Side-chain substitutions in a minibinder against morphology and auto-aggregation control protein

The target was the morphology and auto-aggregation control protein of Pseudomonadota.

Target sequence: MDIRQMQYLVALARERHFTRAAQSCQVTQPTLSERIRQLEQELDVAIVERGQRFHGFTAEGERVLKWAQVILDNWGALRQEIASFNDRGSALAGRLTIGVVPSALPAAASLVSAIREAHPNVDALVLSASSEDIIRQLEEFSIDAGITYLDNESIAGMIARPLYRERYALFVRLDHPLASRPTVTWAMAAHHPLALLTANMQNRRIIDRAFAGAGVRPHAHIESNSLINLFSSVRETGLAAILPEYMGKTLAMEGMKAIPLTEPLVEHTLGLVAIERQPMPPLVDLALDVAKASKDLRMPAKST

Starting binder sequence: HDDDDDDDDDRRRRRRRTSRRMYQALDAFRRRMEKEARRLQRSGDPNAPEKLDKAMNKYWKDFLKAMKEVLKDDN

This is the structural model for those sequences.
Amino acid sequence: MDIRQMQYLVALARERHFTRAAQSCQVTQPTLSERIRQLEQELDVAIVERGQRFHGFTAEGERVLKWAQVILDNWGALRQEIASFNDRGSALAGRLTIGVVPSALPAAASLVSAIREAHPNVDALVLSASSEDIIRQLEEFSIDAGITYLDNESIAGMIARPLYRERYALFVRLDHPLASRPTVTWAMAAHHPLALLTANMQNRRIIDRAFAGAGVRPHAHIESNSLINLFSSVRETGLAAILPEYMGKTLAMEGMKAIPLTEPLVEHTLGLVAIERQPMPPLVDLALDVAKASKDLRMPAKST
Amino acid sequence: HDDDDDDDDDRRRRRRRTSRRMYQALDAFRRRMEKEARRLQRSGDPNAPEKLDKAMNKYWKDFLKAMKEVLKDDN
């Protein structure tokens, strides 16, 4: 019995076929199948759905599979550390999985770039998700770290590293009635048809609070869980959208304008979050250190 | 009709406790392996890779027992 039981399980999940999974692990199909059965006996749970061929995983099997990936990543890092002792350097390797709110995706790319510059054998999986899903996935070990809003009470007890502050602007076509203004209030924006993020998104709730504080209620004619889709909707429909300011600096703005929103000025901190553990997984610890050292990870803005 | 807020808090607390316990078990496994790997490196033993694999198998069984207990308590 050894850690290869987890390798076989992950391979089966990837290939969804016993023979192909065995081939990817350079073992026979009977060997792979027997090792998974032994794991089921040792854990006293059914992991794979029973049958002559692969039918998927049980609910318990899905939970075991999530942990199998965490275990393999930690073991791979340990073995690489041992292999590098004679070279006097430790080269971290493995896959860092980061859940990221849509507005912070450029910051995730900057963070990954900084990590890979120092440790080129670190792979990254960057997944876009709501702040609520990121918290859940952290607690379930589905992701290693998250980039989300630090003002969220649900991250209490997690390690947090501030990355940047985000402000909102009203995005309009140049022919929009508000396009000539140097600034707009939330109250003024609410009197025009809007495209907004869906209500389950934390930045939508932030936006709704700003409207409520201004004593107005917006009408969302288009809702989307994609900032790029909302940005495109401004161009294609002529609706106004409330989007992060950085998008006016990083995306093509031909025929469009981003107008600062005031009364109130809304600003929120985004940062890297992880579950506190003793000790931290090496790749999570690396990500936290890089985030701390890069206190002003800039959105891809025109700082050049 | 659903009062998801109270259920979500209980589920979140239970998931956090399960994850903490599972990670503590994984951490114990890693610490034992790291200690053994450093000991073998300092010894200069030419059979260190084989001995590390044997230690891994030994500690792996202890880890699976801990994992089983965490999984039982979660459900």

All structures and outcomes were computed rather than measured, with each substitution judged by the interface predicted for it.

The first round introduced L64Q/K68L into the binder, and predicted affinity fell. L64, on the second helix, had rested against target L39, E42 and L43, whereas glutamine turned to target M1 and hydrogen-bonded to its backbone. L68 kept the lysine's contact with target L43 but exchanged D44 for E42, and the binder shifted. Withdrawing a leucine from a largely hydrophobic patch was a plausible cost, although the two substitutions were not tested separately.

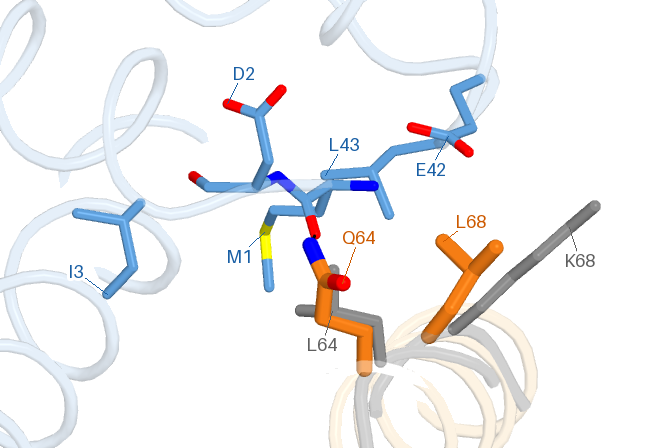
L64Q/K68L near target M1, E42 and L43, with the old binder laid onto the new pose, old side chains in gray, new ones in orange and target residues in blue. Throughout, dashed lines are the polar contacts of just the one model drawn; the discussion ignores those that don't recur across predictions.

Y23F/L64M, also made on the starting sequence, was predicted to be deleterious. On the binder's first helix, Y23 had touched target F141 and R277, and without its hydroxyl the ring kept only F141. M64 retained target L39 and L43 but lost E42, and the pose moved. Both substitutions were conservative, yet each gave up a contact, and either could have been responsible.

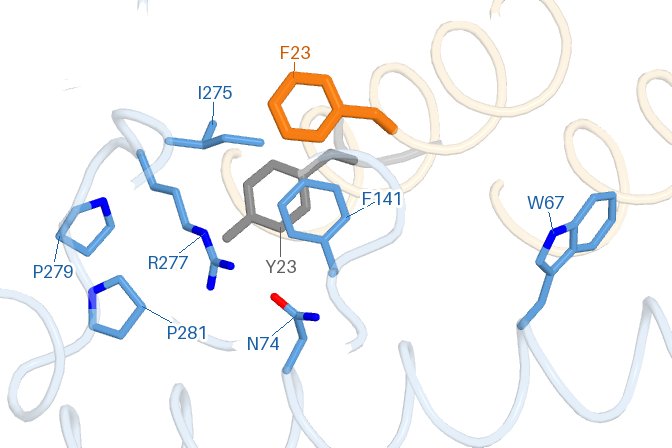
Y23F with target W67, F141 and R277.

With F63Y/L71F, predicted affinity dropped. Binder F63 had lain against target I71, while binder L71 only grazed target L43, R63 and V64. The variant could not be placed on the target reliably, so whether the added hydroxyl or the bulkier side chain was at fault remained open.

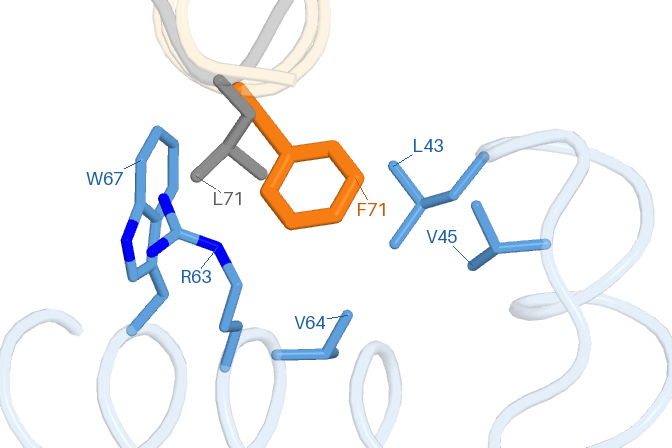
L71F among target L43, R63, V64 and W67.

R15G/L26V was predicted to be neutral, and the parent sequence was retained. Neither arginine nor glycine at binder position 15 touched the target consistently. Valine preserved the leucine's contact with target I71 and added N74, suggesting that a smaller aliphatic group could serve at position 26.

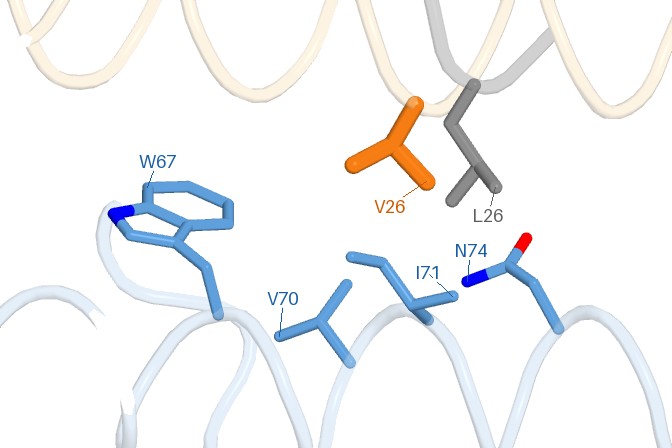
L26V beside target V70, I71 and N74.

The next pair, R31Q/Q41H, raised predicted affinity and was carried into the parent sequence. Binder R31 had only skirted the target loop at Q278 and P279, but glutamine settled against R277 and P279, perhaps because a neutral side chain could approach an arginine more easily. H41 kept the glutamine's contact with target F85 and added hydrogen bonds to the F85 backbone and to N86. The gain could not be assigned to either substitution alone.

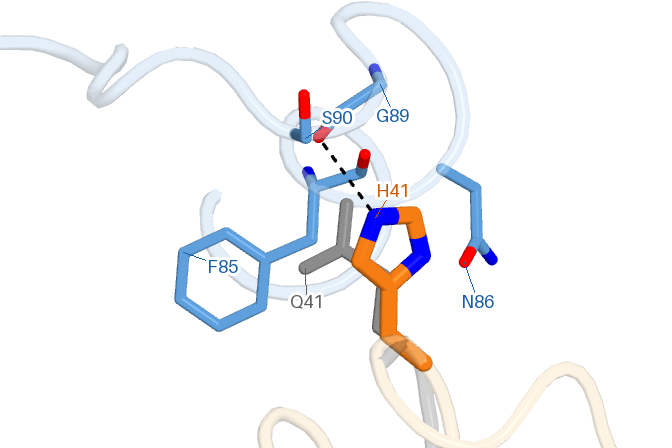
Q41H at target F85 and N86, with the old binder laid onto the new pose.

M56E produced a large rise in predicted affinity and was adopted. The methionine, on the binder's second helix, had touched target D2 and W75. Glutamate stayed against W75, hydrogen-bonded to it and formed a salt bridge with target R79, which binder D53 now also engaged. This site evidently suited a side chain whose methylene groups could lie along the indole while its carboxylate met polar partners.

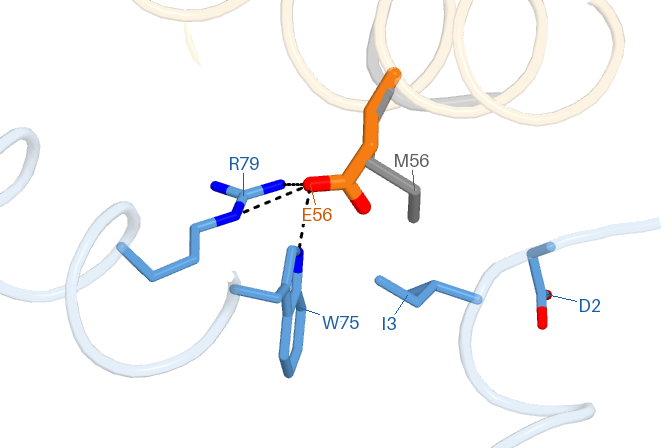
M56E with target D2, W75 and R79.

Predicted affinity held steady with K65R, which was not kept. Lysine and arginine both made only glancing contact with target E42, as expected for an exchange of like charges at the edge of the interface.

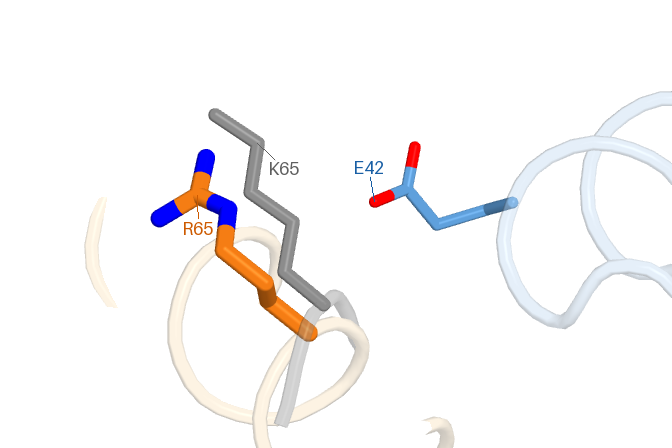
K65R near target E42.

W60N was predicted to be severely harmful. Binder W60 had been seated among target D2, I3, M6 and I71, with hydrogen bonds to Q5 and the D2 backbone. Asparagine offered only a hydrogen bond to the target M1 backbone. The binder shifted, and its L26 lost target I71. A small amide apparently could not replace the broad nonpolar surface of the ring.

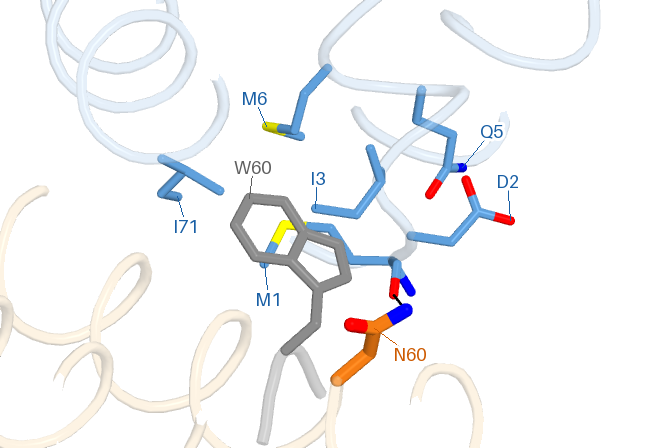
W60N with target M1, D2, I3, Q5, M6 and I71.

After A37V, predicted affinity fell steeply. The alanine, on the binder's first helix, had fitted against target I82 and F85, but valine touched only I82. Farther away, the salt bridge from binder D53 to target R79 and the hydrogen bond from binder E56 to target W75 disappeared. The branched side chain was probably too large for a point where the helix approached the target closely.

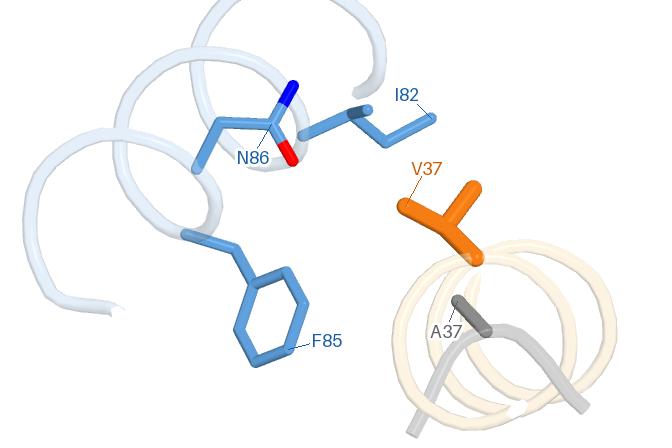
A37V beside target I82, F85 and N86.

D74Y was predicted to be harmless but brought no gain, so aspartate stayed. Near the binder's C terminus, a salt bridge with target R63 gave way to ring contact with the same arginine and a hydrogen bond to target W67. The two ways of engaging this site appeared roughly equivalent.

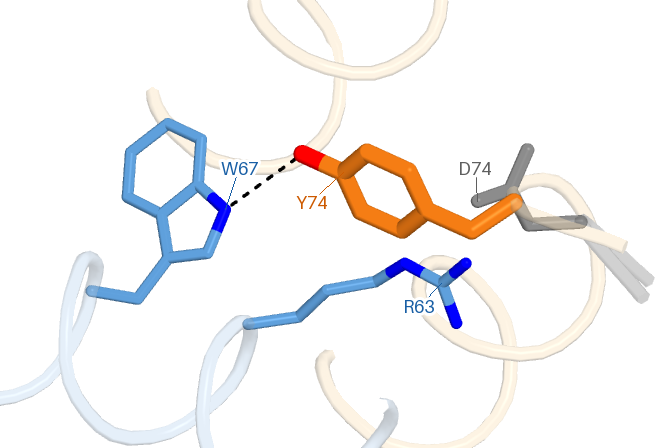
D74Y with target R63 and W67.

The combination R30L/E34Y/W60F left predicted affinity about level and was set aside. Binder R30 had touched target L78 with its charge close to target R277, whereas leucine spread over N74, W75 and L78. Y34 removed a negative charge near target E81 and reached F85 as well as L78. F60 lost the tryptophan's hydrogen bonds but kept target D2, I3, M6 and I71. Nonpolar bulk thus seemed the main requirement at position 60, although gains elsewhere could have masked a loss.

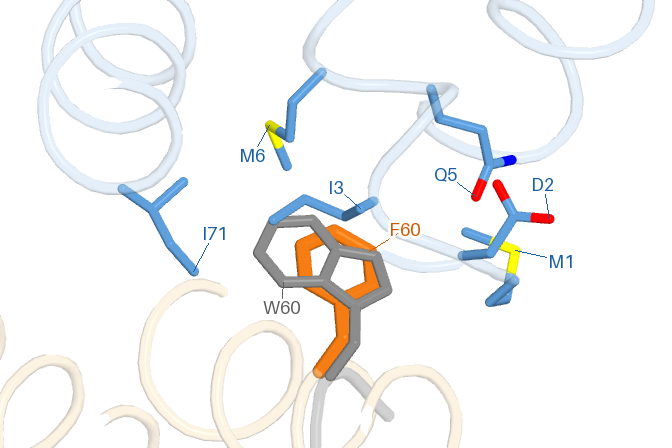
W60F among target D2, I3, Q5, M6 and I71.

Q31N/F63L lowered predicted affinity. Both smaller side chains kept their partners, N31 touching target P279 and L63 touching target I71, so the local contacts did not explain the result. Elsewhere, binder D53 and E56 lost their salt bridges with target R79, possibly through a subtle change in fit.

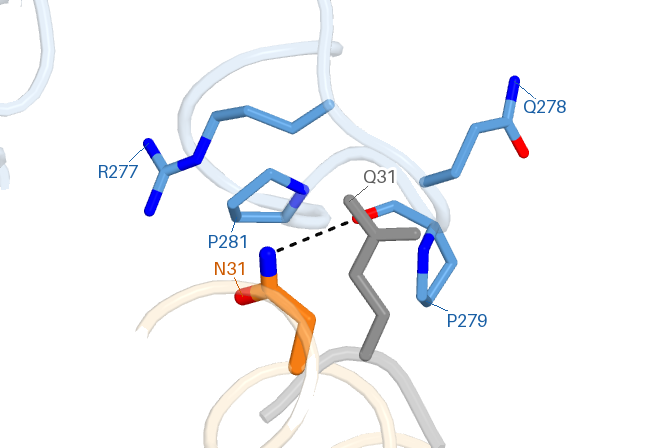
Q31N beside target R277, Q278 and P279.

W60Y/L71E/D74W was predicted to be strongly deleterious. It altered the binder tryptophan seated at the target's N terminus, put a charge at a position bordering target R63 and V64, and removed the aspartate paired with R63. No dependable model of the complex emerged, and the loss could not be traced to one substitution.

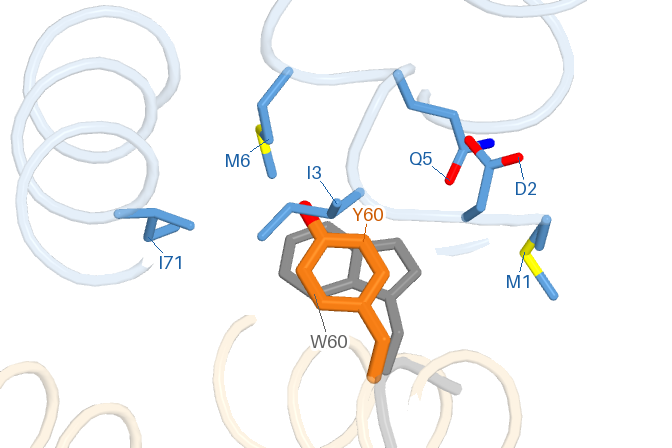
W60Y near target D2, I3, Q5, M6 and I71, with the variant laid onto the earlier design's pose.

S19D/D27Q/R30L was predicted to be beneficial and gave a new parent sequence. Binder S19 had simply touched target W67. Aspartate kept that contact, added a hydrogen bond to it and formed salt bridges with target R63 and K66. Q27 surrendered the aspartate's contact with target F141 and its salt bridge with R277. L30 again covered target N74, W75 and L78, removing a positive charge near R277. Charge complementarity at 19 and nonpolar contact at 30 were both reasonable sources of the gain, but neither was isolated.

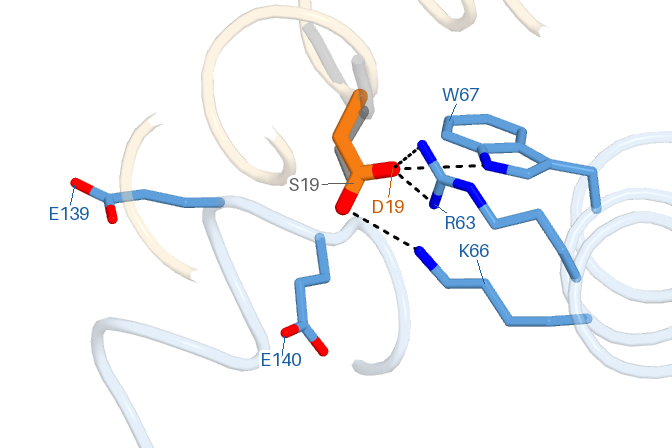
S19D with target R63, K66 and W67, the old binder laid onto the new pose.

Predicted affinity dropped sharply with L26I/L64D. I26 still touched target V70 and I71, exchanging N74 for W67. D64, however, lost the leucine's contacts with target L39, E42 and L43 and placed its charge near that of E42. The binder shifted, and its D19 lost the salt bridge with target K66. Since valine had been tolerated at 26, the aspartate was the likelier cause.

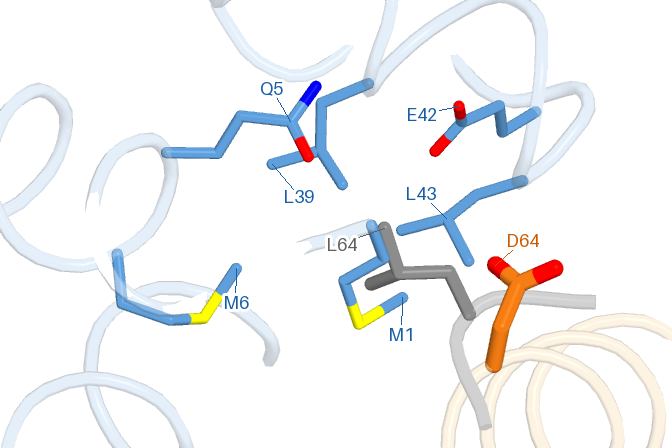
L64D near target M1, L39, E42 and L43.

E34Y/K68R was predicted to be neutral and was not retained. Tyrosine kept the glutamate's contact with target L78 and added E81 and F85, while R68 reached target D44 as well as L43. Removing the like charge near E81 might have been expected to help, but the loss of the salt bridge from binder R38 to E81 may have offset it.

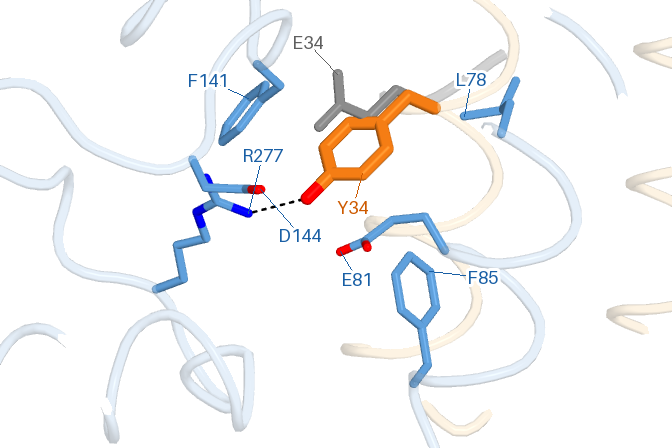
E34Y with target L78, E81 and F85, the old binder laid onto the new pose.

Y23W/E34Y likewise made no appreciable difference to predicted affinity, and the parent sequence stood. W23 kept the tyrosine's contacts with target W67, V70, F141 and R277 and added N74. Y34 behaved as before, again with loss of the salt bridge between binder R38 and target E81. Wider contact did not in itself improve the prediction.

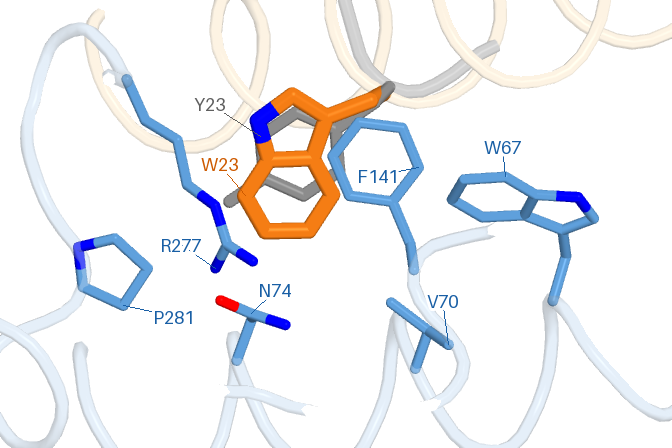
Y23W among target W67, V70, N74, F141 and R277.

The best design carried S19D/D27Q/R30L/R31Q/Q41H/M56E. Its interface was modelled with confidence, and its predicted affinity was far above that of the starting binder.

Final binder sequence: HDDDDDDDDDRRRRRRRTDRRMYQALQAFLQRMEKEARRLHRSGDPNAPEKLDKAENKYWKDFLKAMKEVLKDDN

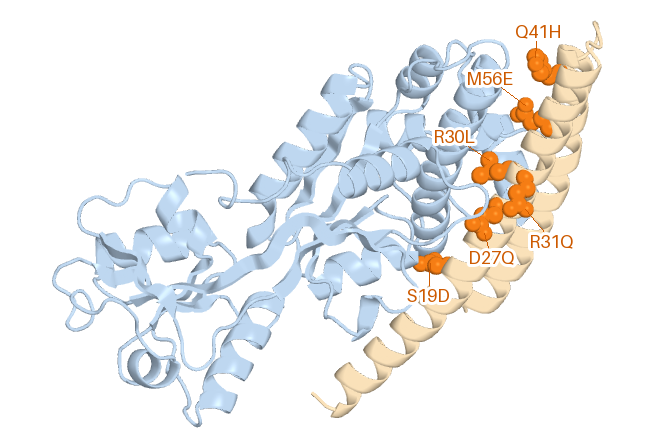
The whole final complex, with the target in pale blue, the binder in pale orange and side chains that differ from the start as orange spheres.

The predictions favored a binder with a hydrophobic core of contacts. Position 60 called for a large nonpolar ring, tryptophan or possibly phenylalanine, against target I3, M6 and I71. Leucine was preferred at 64, against target L39 and L43, and phenylalanine at 63, against target I71, though alternatives were tried only in combinations. On the first helix, the favored pattern was tyrosine or tryptophan at 23, aliphatic residues at 26 and 30 along the target helix from V70 to L78, and a small alanine at 37 facing target I82 and F85.

Around this core, the predictions favored well-placed polar groups. Glutamate at 56 gave the clearest single gain, although in the final model it kept its contact with target W75 without the earlier hydrogen bond and salt bridge. Aspartate at 19, facing target R63 and K66, glutamine at 31 and histidine at 41 each belonged to a beneficial combination. Positions 34, 65 and 74 tolerated the alternatives tried without gain. The predictions argued most strongly against a small polar residue at 60, added bulk at 37 and, probably, a negative charge at 64.